# Mutating an antibody Fv against a STAS domain-containing protein

The target, a STAS domain-containing protein from Streptosporangiales: MLVAERKDVPDFQRTWAVIALGGSLDEATVDQVEREIQQLGGAGARLIVDVSELHFLDDFGVDMLVLLAHHMHRQGGLMALTDRRGHMRQILGEAGLEGLLPLFGTVAEAMRGLEG

The starting Fv: VH: QVQLVQSGAEVKKPGASVKVSCKASGYNFETYFIHWVRQAPGQGLEWMGRILPFDAFIKYAPRLQDRVTMTRDTSTSTVYMELSSLRSEDTAVYYCARGRRPTSASLAYWGQGTTVTVSS VL: DVVMTQSPLSLPVTLGQPASISCKSSQSLVDVNGIRRLNWFQQRPGQSPRRLIYEASKRSSGVPDRFSGSGSGTDFTLKISRVEAEDVGVYYCMQDIQLPLTFGQGTRLEIK

Backbone model:
Amino acid sequence: MLVAERKDVPDFQRTWAVIALGGSLDEATVDQVEREIQQLGGAGARLIVDVSELHFLDDFGVDMLVLLAHHMHRQGGLMALTDRRGHMRQILGEAGLEGLLPLFGTVAEAMRGLEG
Amino acid sequence: QVQLVQSGAEVKKPGASVKVSCKASGYNFETYFIHWVRQAPGQGLEWMGRILPFDAFIKYAPRLQDRVTMTRDTSTSTVYMELSSLRSEDTAVYYCARGRRPTSASLAYWGQGTTVTVSS
Amino acid sequence: DVVMTQSPLSLPVTLGQPASISCKSSQSLVDVNGIRRLNWFQQRPGQSPRRLIYEASKRSSGVPDRFSGSGSGTDFTLKISRVEAEDVGVYYCMQDIQLPLTFGQGTRLEIK
């Protein structure tokens, strides 16, 4: 149903954690996804959540992403979303959240956008 | 329990500004949007905008965006709505409201309202 | 902006009889997940609005079951199966599918 996977992407001075979500992020799955993200751990301050393989995202899923962004902000960290397909852009745009949950097409674009 | 408590009634002259406060309690203030909605006498409801307190992420209604400013003070769990260049048609009851979930705009909790009267 | 149109604007009802209020939107209120983004509010005289119905048909906590919502797409209805004296007030529909949030003009329910 839902898969969270961690990938570390080296950069010059920092390690980015990339976590890929697949399937559905909804009322039934958000607690499990949150636990899996915590269990994957993080080196730190820079998180990219790849939603390219999500097929379903409801209000509970959006709330979880906002709460995760808040958590990263309180730690002095950064968070962005990536979506190779662009299908999540409509959901976030209609909710008025594009500026809160920055969305990029690729991991490389997200790294450049958050650093520059 | 969730409570939204607003500042008291205001009387203003045309051209002045008004700043209405909304003090939140009973929940995690920083993670829920607070919306502002106004109601002119005998009229319907008009959405004015919303603010997410933890980073002051704001959207204003396009019709009001040149005159409305929303701010917050996380230390007092209070949001503010300021409306400038007041006109008689700004006479209304101003409400703050919150959805039941962090990003929800389905406004489940309402402040008691603040009457603002603009008269010459 | 999504335009919300209510009818009737004035609704005198005999105590104990049913009431029905229509709300129409200028575009579909069904989101990409199939959720109907339509809310109903009650405003009693001198009080703040109270949400009765969300997602077109779900009752808020504490709302009596004599209130029901239905509809989809652009046409929605609030029904009160048996009007009671405490139901006097103005009823508003509201869409939350997109910003700005927009309300219907209101329906004033009175006991005749």

The site spans target residues Phe56 to His73 and Gln90 to Leu100, where helices and adjoining loops mix acidic and hydrophobic side chains. Numbering is sequential along each chain. Binder residues carry the prefix VH or VL, and all others belong to the target.

All structures and binding outcomes here are predictions, with no measurements behind them. Each variant is made from the best design so far, called the reference.

1. Following VH Phe33Gln, predicted affinity falls sharply. In the reference, this CDR-H1 ring rests against Leu97, whereas the glutamine variant cannot be placed reliably on the target. A polar amide is probably a poor substitute for an aromatic ring beside a leucine.

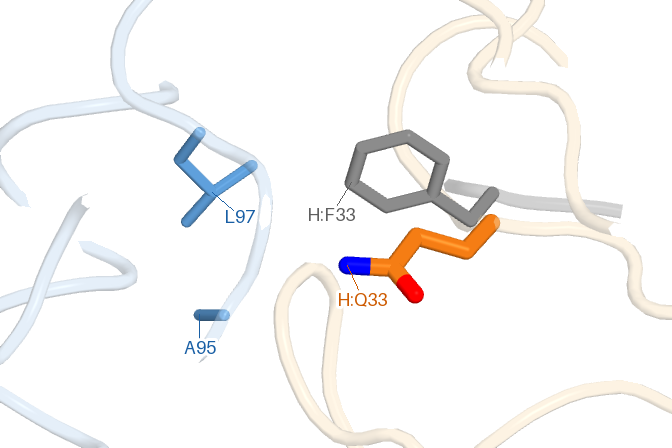
VH Phe33Gln near target Ala95 and Leu97, with the old side chain gray, the new one orange and target residues blue. Dashes in these pictures mark polar contacts in a single prediction; the text follows the consensus of the predictions, so the two can differ.

2. The VL Ile97Val variant is predicted to bind about as well as the reference. Either side chain at this CDR-L3 position only grazes Glu94, so removing a methyl group apparently costs little. The mutation is not carried forward.

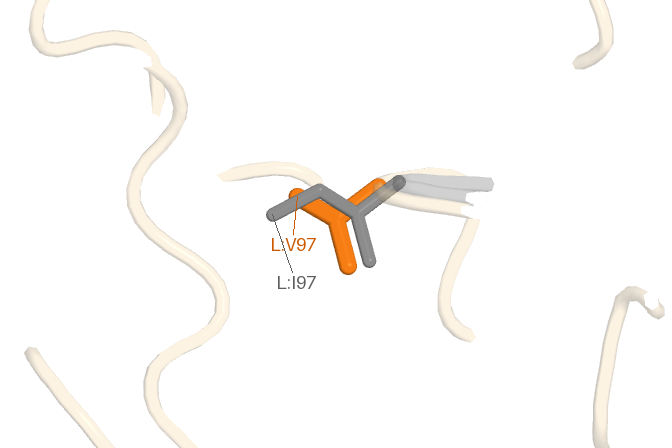
VL Ile97Val, with no target residue close enough to be drawn.

3. When VH Phe54Ile is applied, binding is expected to weaken. The CDR-H2 phenylalanine lies against His70 and His73, while isoleucine reaches only His70. Losses elsewhere include the contacts of VH Leu52 with Leu100 and VH Thr103 with Leu97, and the salt bridge from VH Arg101 to Asp59. The broad ring may help seat the wider interface, and it stays.

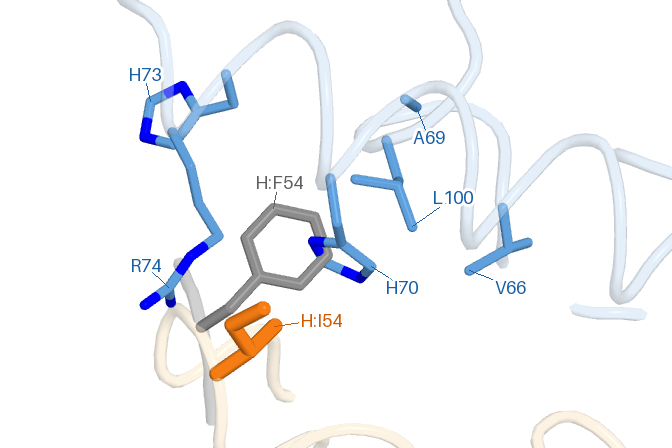
VH Phe54Ile among target Val66, Ala69, His70, His73, Arg74 and Leu100.

4. Relative to the reference, VH Arg50Gln weakens the modelled association. This CDR-H2 arginine donates hydrogen bonds to the backbone of Ala95 and Gly96, where a helix gives way to a loop. Glutamine merely brushes Gly96. Although it too can donate hydrogen bonds, it seems too short to make these.

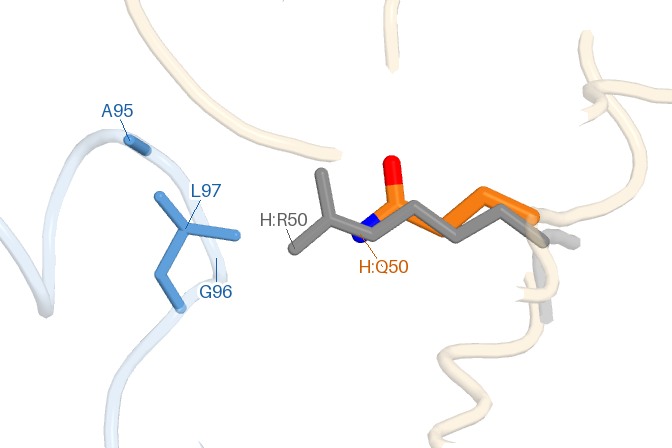
VH Arg50Gln beside target Ala95, Gly96 and Leu97.

5. VH Arg101Ile is computed to be a strongly affinity-reducing change. The CDR-H3 arginine lies along Asp59 and Phe60 and forms salt bridges with Asp59 and Asp63. With isoleucine, no dependable binding arrangement emerges, probably because the two carboxylates lose a shared positive partner.

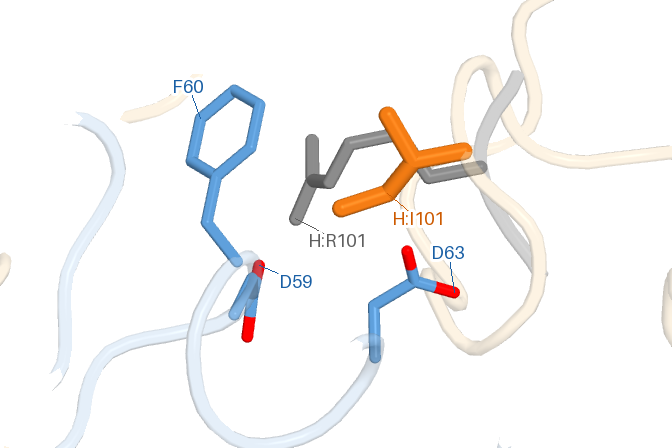
VH Arg101Ile beside target Asp59, Phe60 and Asp63.

6. Predicted affinity drops steeply following VL Leu99Glu. The CDR-L3 leucine only skims Glu94 and Gly96, yet the variant's position on the target becomes uncertain. Such light contacts do not explain so large a loss, although repulsion between the new carboxylate and Glu94 is one possibility.

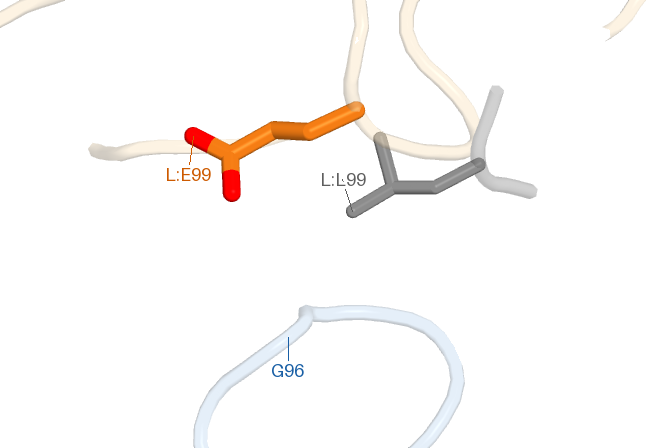
VL Leu99Glu near target Gly96.

7. The VL Arg37His variant is modelled as a much weaker binder. From CDR-L1, arginine forms a salt bridge with Asp59, while histidine keeps no consistent contact with the target. Being shorter and mostly uncharged at neutral pH, it probably supplies neither the reach nor the charge.

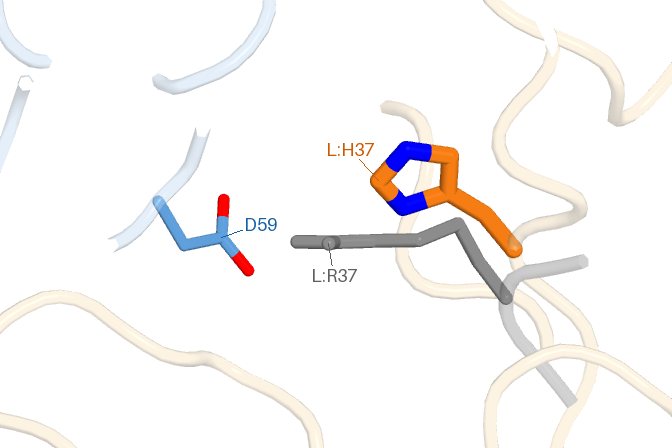
VL Arg37His near target Asp59.

8. With VH Phe54Leu, the hold on the target is expected to loosen. Leucine keeps His70 and touches Arg74 but gives up His73. VH Leu52 also parts from Leu100, and VH Lys59 from Gly96. Since both leucine and isoleucine fall short, the ring's size or flatness appears to matter beyond hydrophobicity alone.

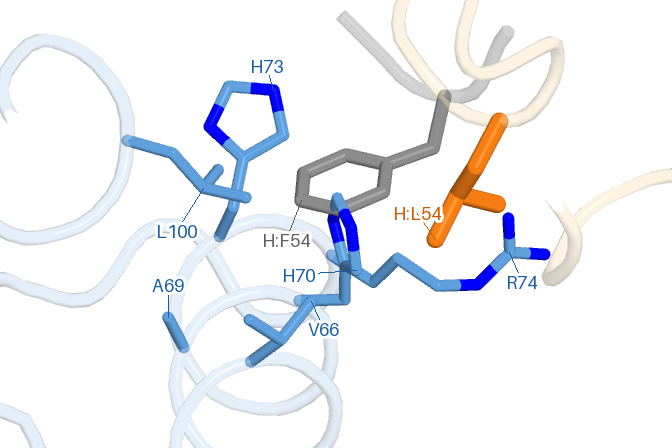
VH Phe54Leu among target Val66, Ala69, His70, His73, Arg74 and Leu100.

9. Compared with the reference, VH Glu30Phe greatly weakens the predicted association. The CDR-H1 glutamate forms a salt bridge with Arg74, whereas phenylalanine finds no lasting partner. VL Glu55 also comes close to the similarly charged Asp59. The likely lesson is that VH position 30 suits a polar partner for the target better than a bulky nonpolar ring.

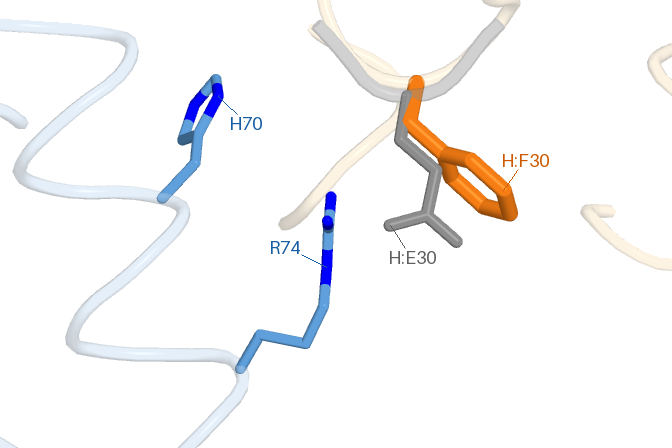
VH Glu30Phe near target His70 and Arg74.

10. VH Thr103Ser is a strongly affinity-reducing change in the predictions. This CDR-H3 threonine hydrogen-bonds to Asp63 through both backbone and side chain, and nestles against Val62, Val66 and Leu97. Serine retains the hydroxyl, yet the variant yields no trustworthy complex. The missing methyl group may both fill a hydrophobic recess and orient the hydroxyl.

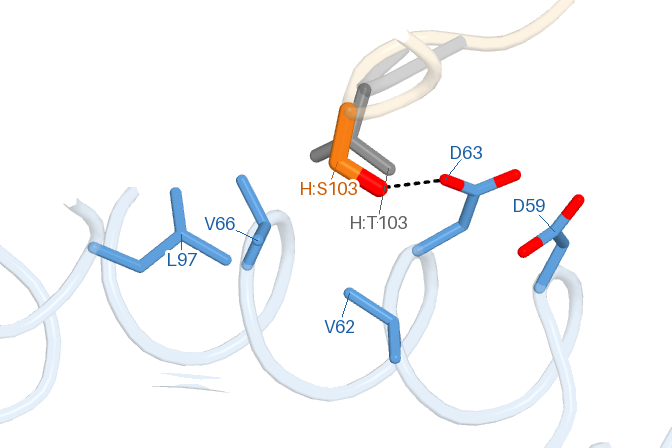
VH Thr103Ser among target Asp59, Val62, Asp63, Val66 and Leu97.

11. Following VH Arg101Leu, computed affinity decreases greatly. Leucine cannot reproduce the salt bridges to Asp59 and Asp63, and the binding geometry is left unresolved. Two differently shaped hydrophobic replacements now fare alike, suggesting that this position needs arginine's charge and reach.

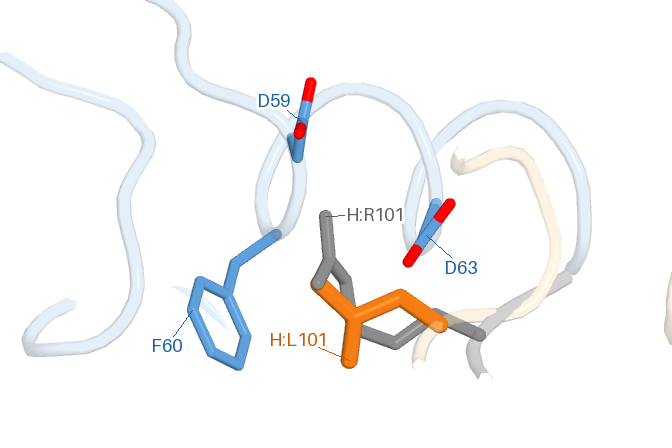
VH Arg101Leu beside target Asp59, Phe60 and Asp63.

12. The VL Asp31Ser variant, built from the still unchanged starting design, is predicted to be the stronger binder. The CDR-L1 aspartate has no stable target contact, while serine lightly touches Glu94 and neighbouring VL Val32 settles against that residue. Removing a negative charge plausibly eases the loop's approach to Glu94. The gain comes despite VL Glu55 nearing Asp59, VH Phe57 and VH Lys59 leaving Gly96, and VL Asn33 leaving Phe56. This variant becomes the reference.

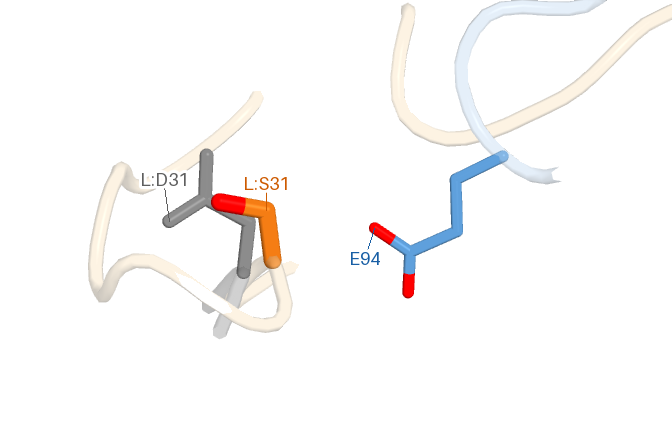
VL Asp31Ser near target Glu94.

13. When VL Val32Ile is applied, predicted binding persists essentially unchanged. In CDR-L1, valine contacts Ile91 and Glu94, while isoleucine contacts Gln90 and Glu94. Both make a backbone hydrogen bond to Glu94. The larger side chain seems simply to trade one contact for another, and valine is retained.

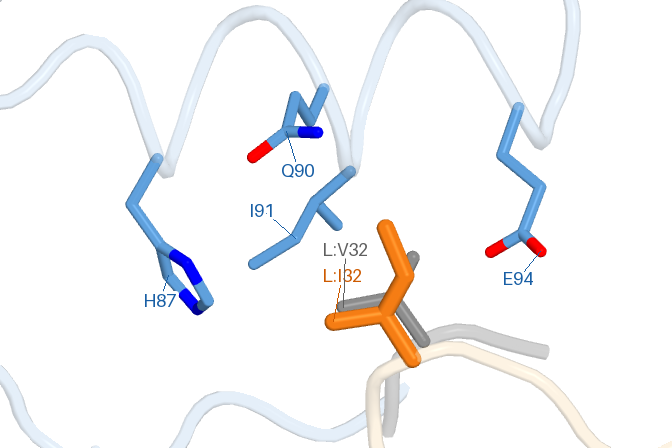
VL Val32Ile among target His87, Gln90, Ile91 and Glu94.

14. Relative to the reference, VH Glu30Asp leaves the computed association about the same. Aspartate is one methylene shorter but preserves the salt bridge to Arg74. Read alongside the phenylalanine variant, this suggests that the carboxylate matters more than its exact reach. The reference keeps glutamate.

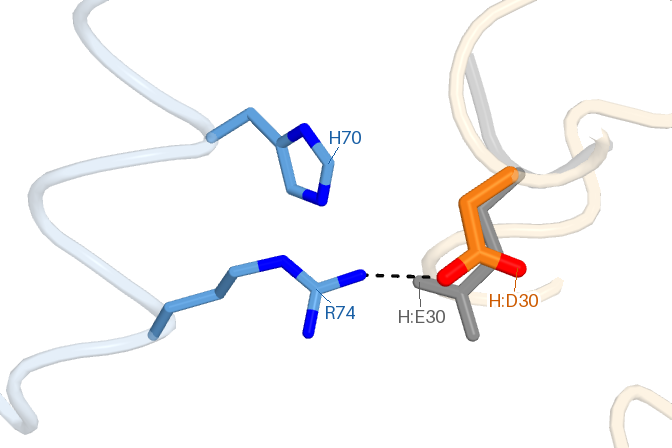
VH Glu30Asp near target His70 and Arg74.

15. VH Pro102Asn is predicted to reduce affinity severely. The proline sits against Asp63 and Leu67, whereas the asparagine variant has no well-defined fit to the target. Because proline restricts the backbone, it may also hold CDR-H3 in the shape that presents VH Arg101 and VH Thr103 to Asp63.

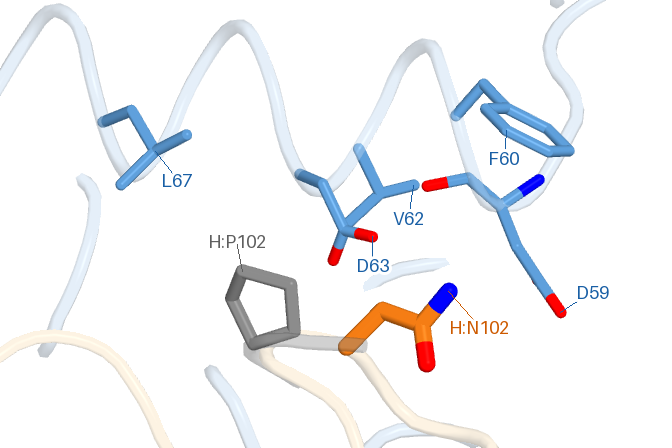
VH Pro102Asn laid onto the earlier design's pose, with target Asp59, Phe60, Val62, Asp63 and Leu67.

16. Following VH Thr31Ile, predicted affinity increases. The CDR-H1 threonine contacts Leu67, and isoleucine extends this contact to His70. VH Glu30 gains packing and a hydrogen bond with His70, while VH Phe54 gains Ala69 and loses a contact it makes with Arg74 in the reference. A larger nonpolar side chain probably covers this helix face better. The mutation is kept.

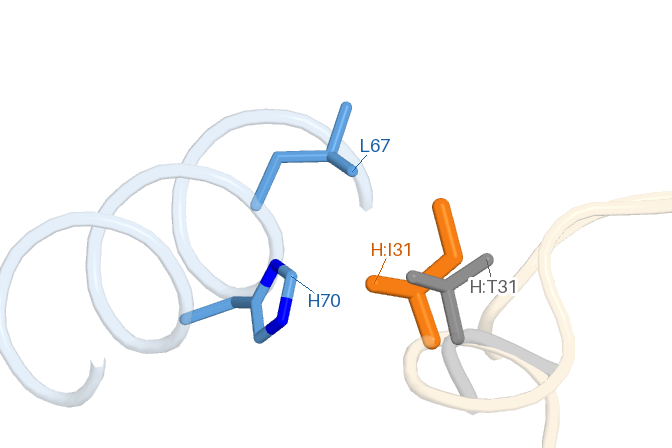
VH Thr31Ile beside target Leu67 and His70.

The best design overall is VH Thr31Ile + VL Asp31Ser. It is predicted to bind far better than the starting Fv, and its interface is modelled with confidence.

Its sequence: VH: QVQLVQSGAEVKKPGASVKVSCKASGYNFEIYFIHWVRQAPGQGLEWMGRILPFDAFIKYAPRLQDRVTMTRDTSTSTVYMELSSLRSEDTAVYYCARGRRPTSASLAYWGQGTTVTVSS VL: DVVMTQSPLSLPVTLGQPASISCKSSQSLVSVNGIRRLNWFQQRPGQSPRRLIYEASKRSSGVPDRFSGSGSGTDFTLKISRVEAEDVGVYYCMQDIQLPLTFGQGTRLEIK

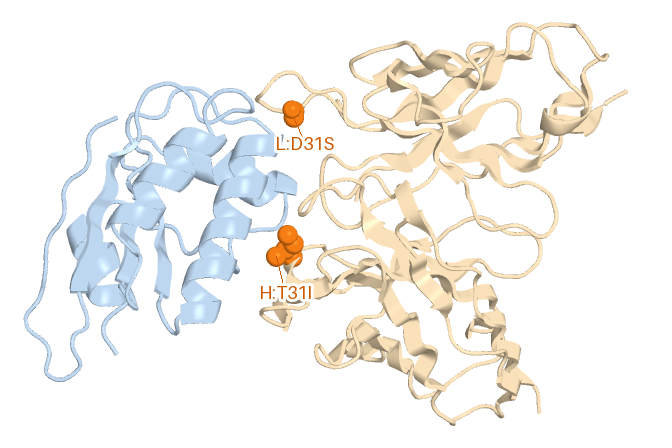
The whole final complex, with the target pale blue, the binder pale orange and the side chains of VH Ile31 and VL Ser31 as orange spheres.

Against this target, the predictions favor positive charge facing Asp59 and Asp63, supplied by VH Arg101 and, for Asp59, VL Arg37. Next to these charges they favor rigid VH Pro102 and VH Thr103, with both its hydroxyl and its methyl group. The loop from Gly96 to Leu100 suits long hydrogen-bond donor VH Arg50 and aromatic VH Phe33. VH Leu52 and VH Phe57 also cover that loop, although neither is varied here.

Along the helix from Leu67 to Arg74, the predictions favor nonpolar isoleucine at VH 31, an aromatic ring at VH 54 and either acidic residue at VH 30. Near Glu94 they favor small, neutral serine at VL 31, while VL 32 and VL 97 accept either valine or isoleucine. The changes they argue against are placing acidic side chains near Glu94, replacing the interface arginines with shorter neutral residues, trading VH Phe54 for an aliphatic side chain, and disturbing VH 101 to 103, even by a single methyl group.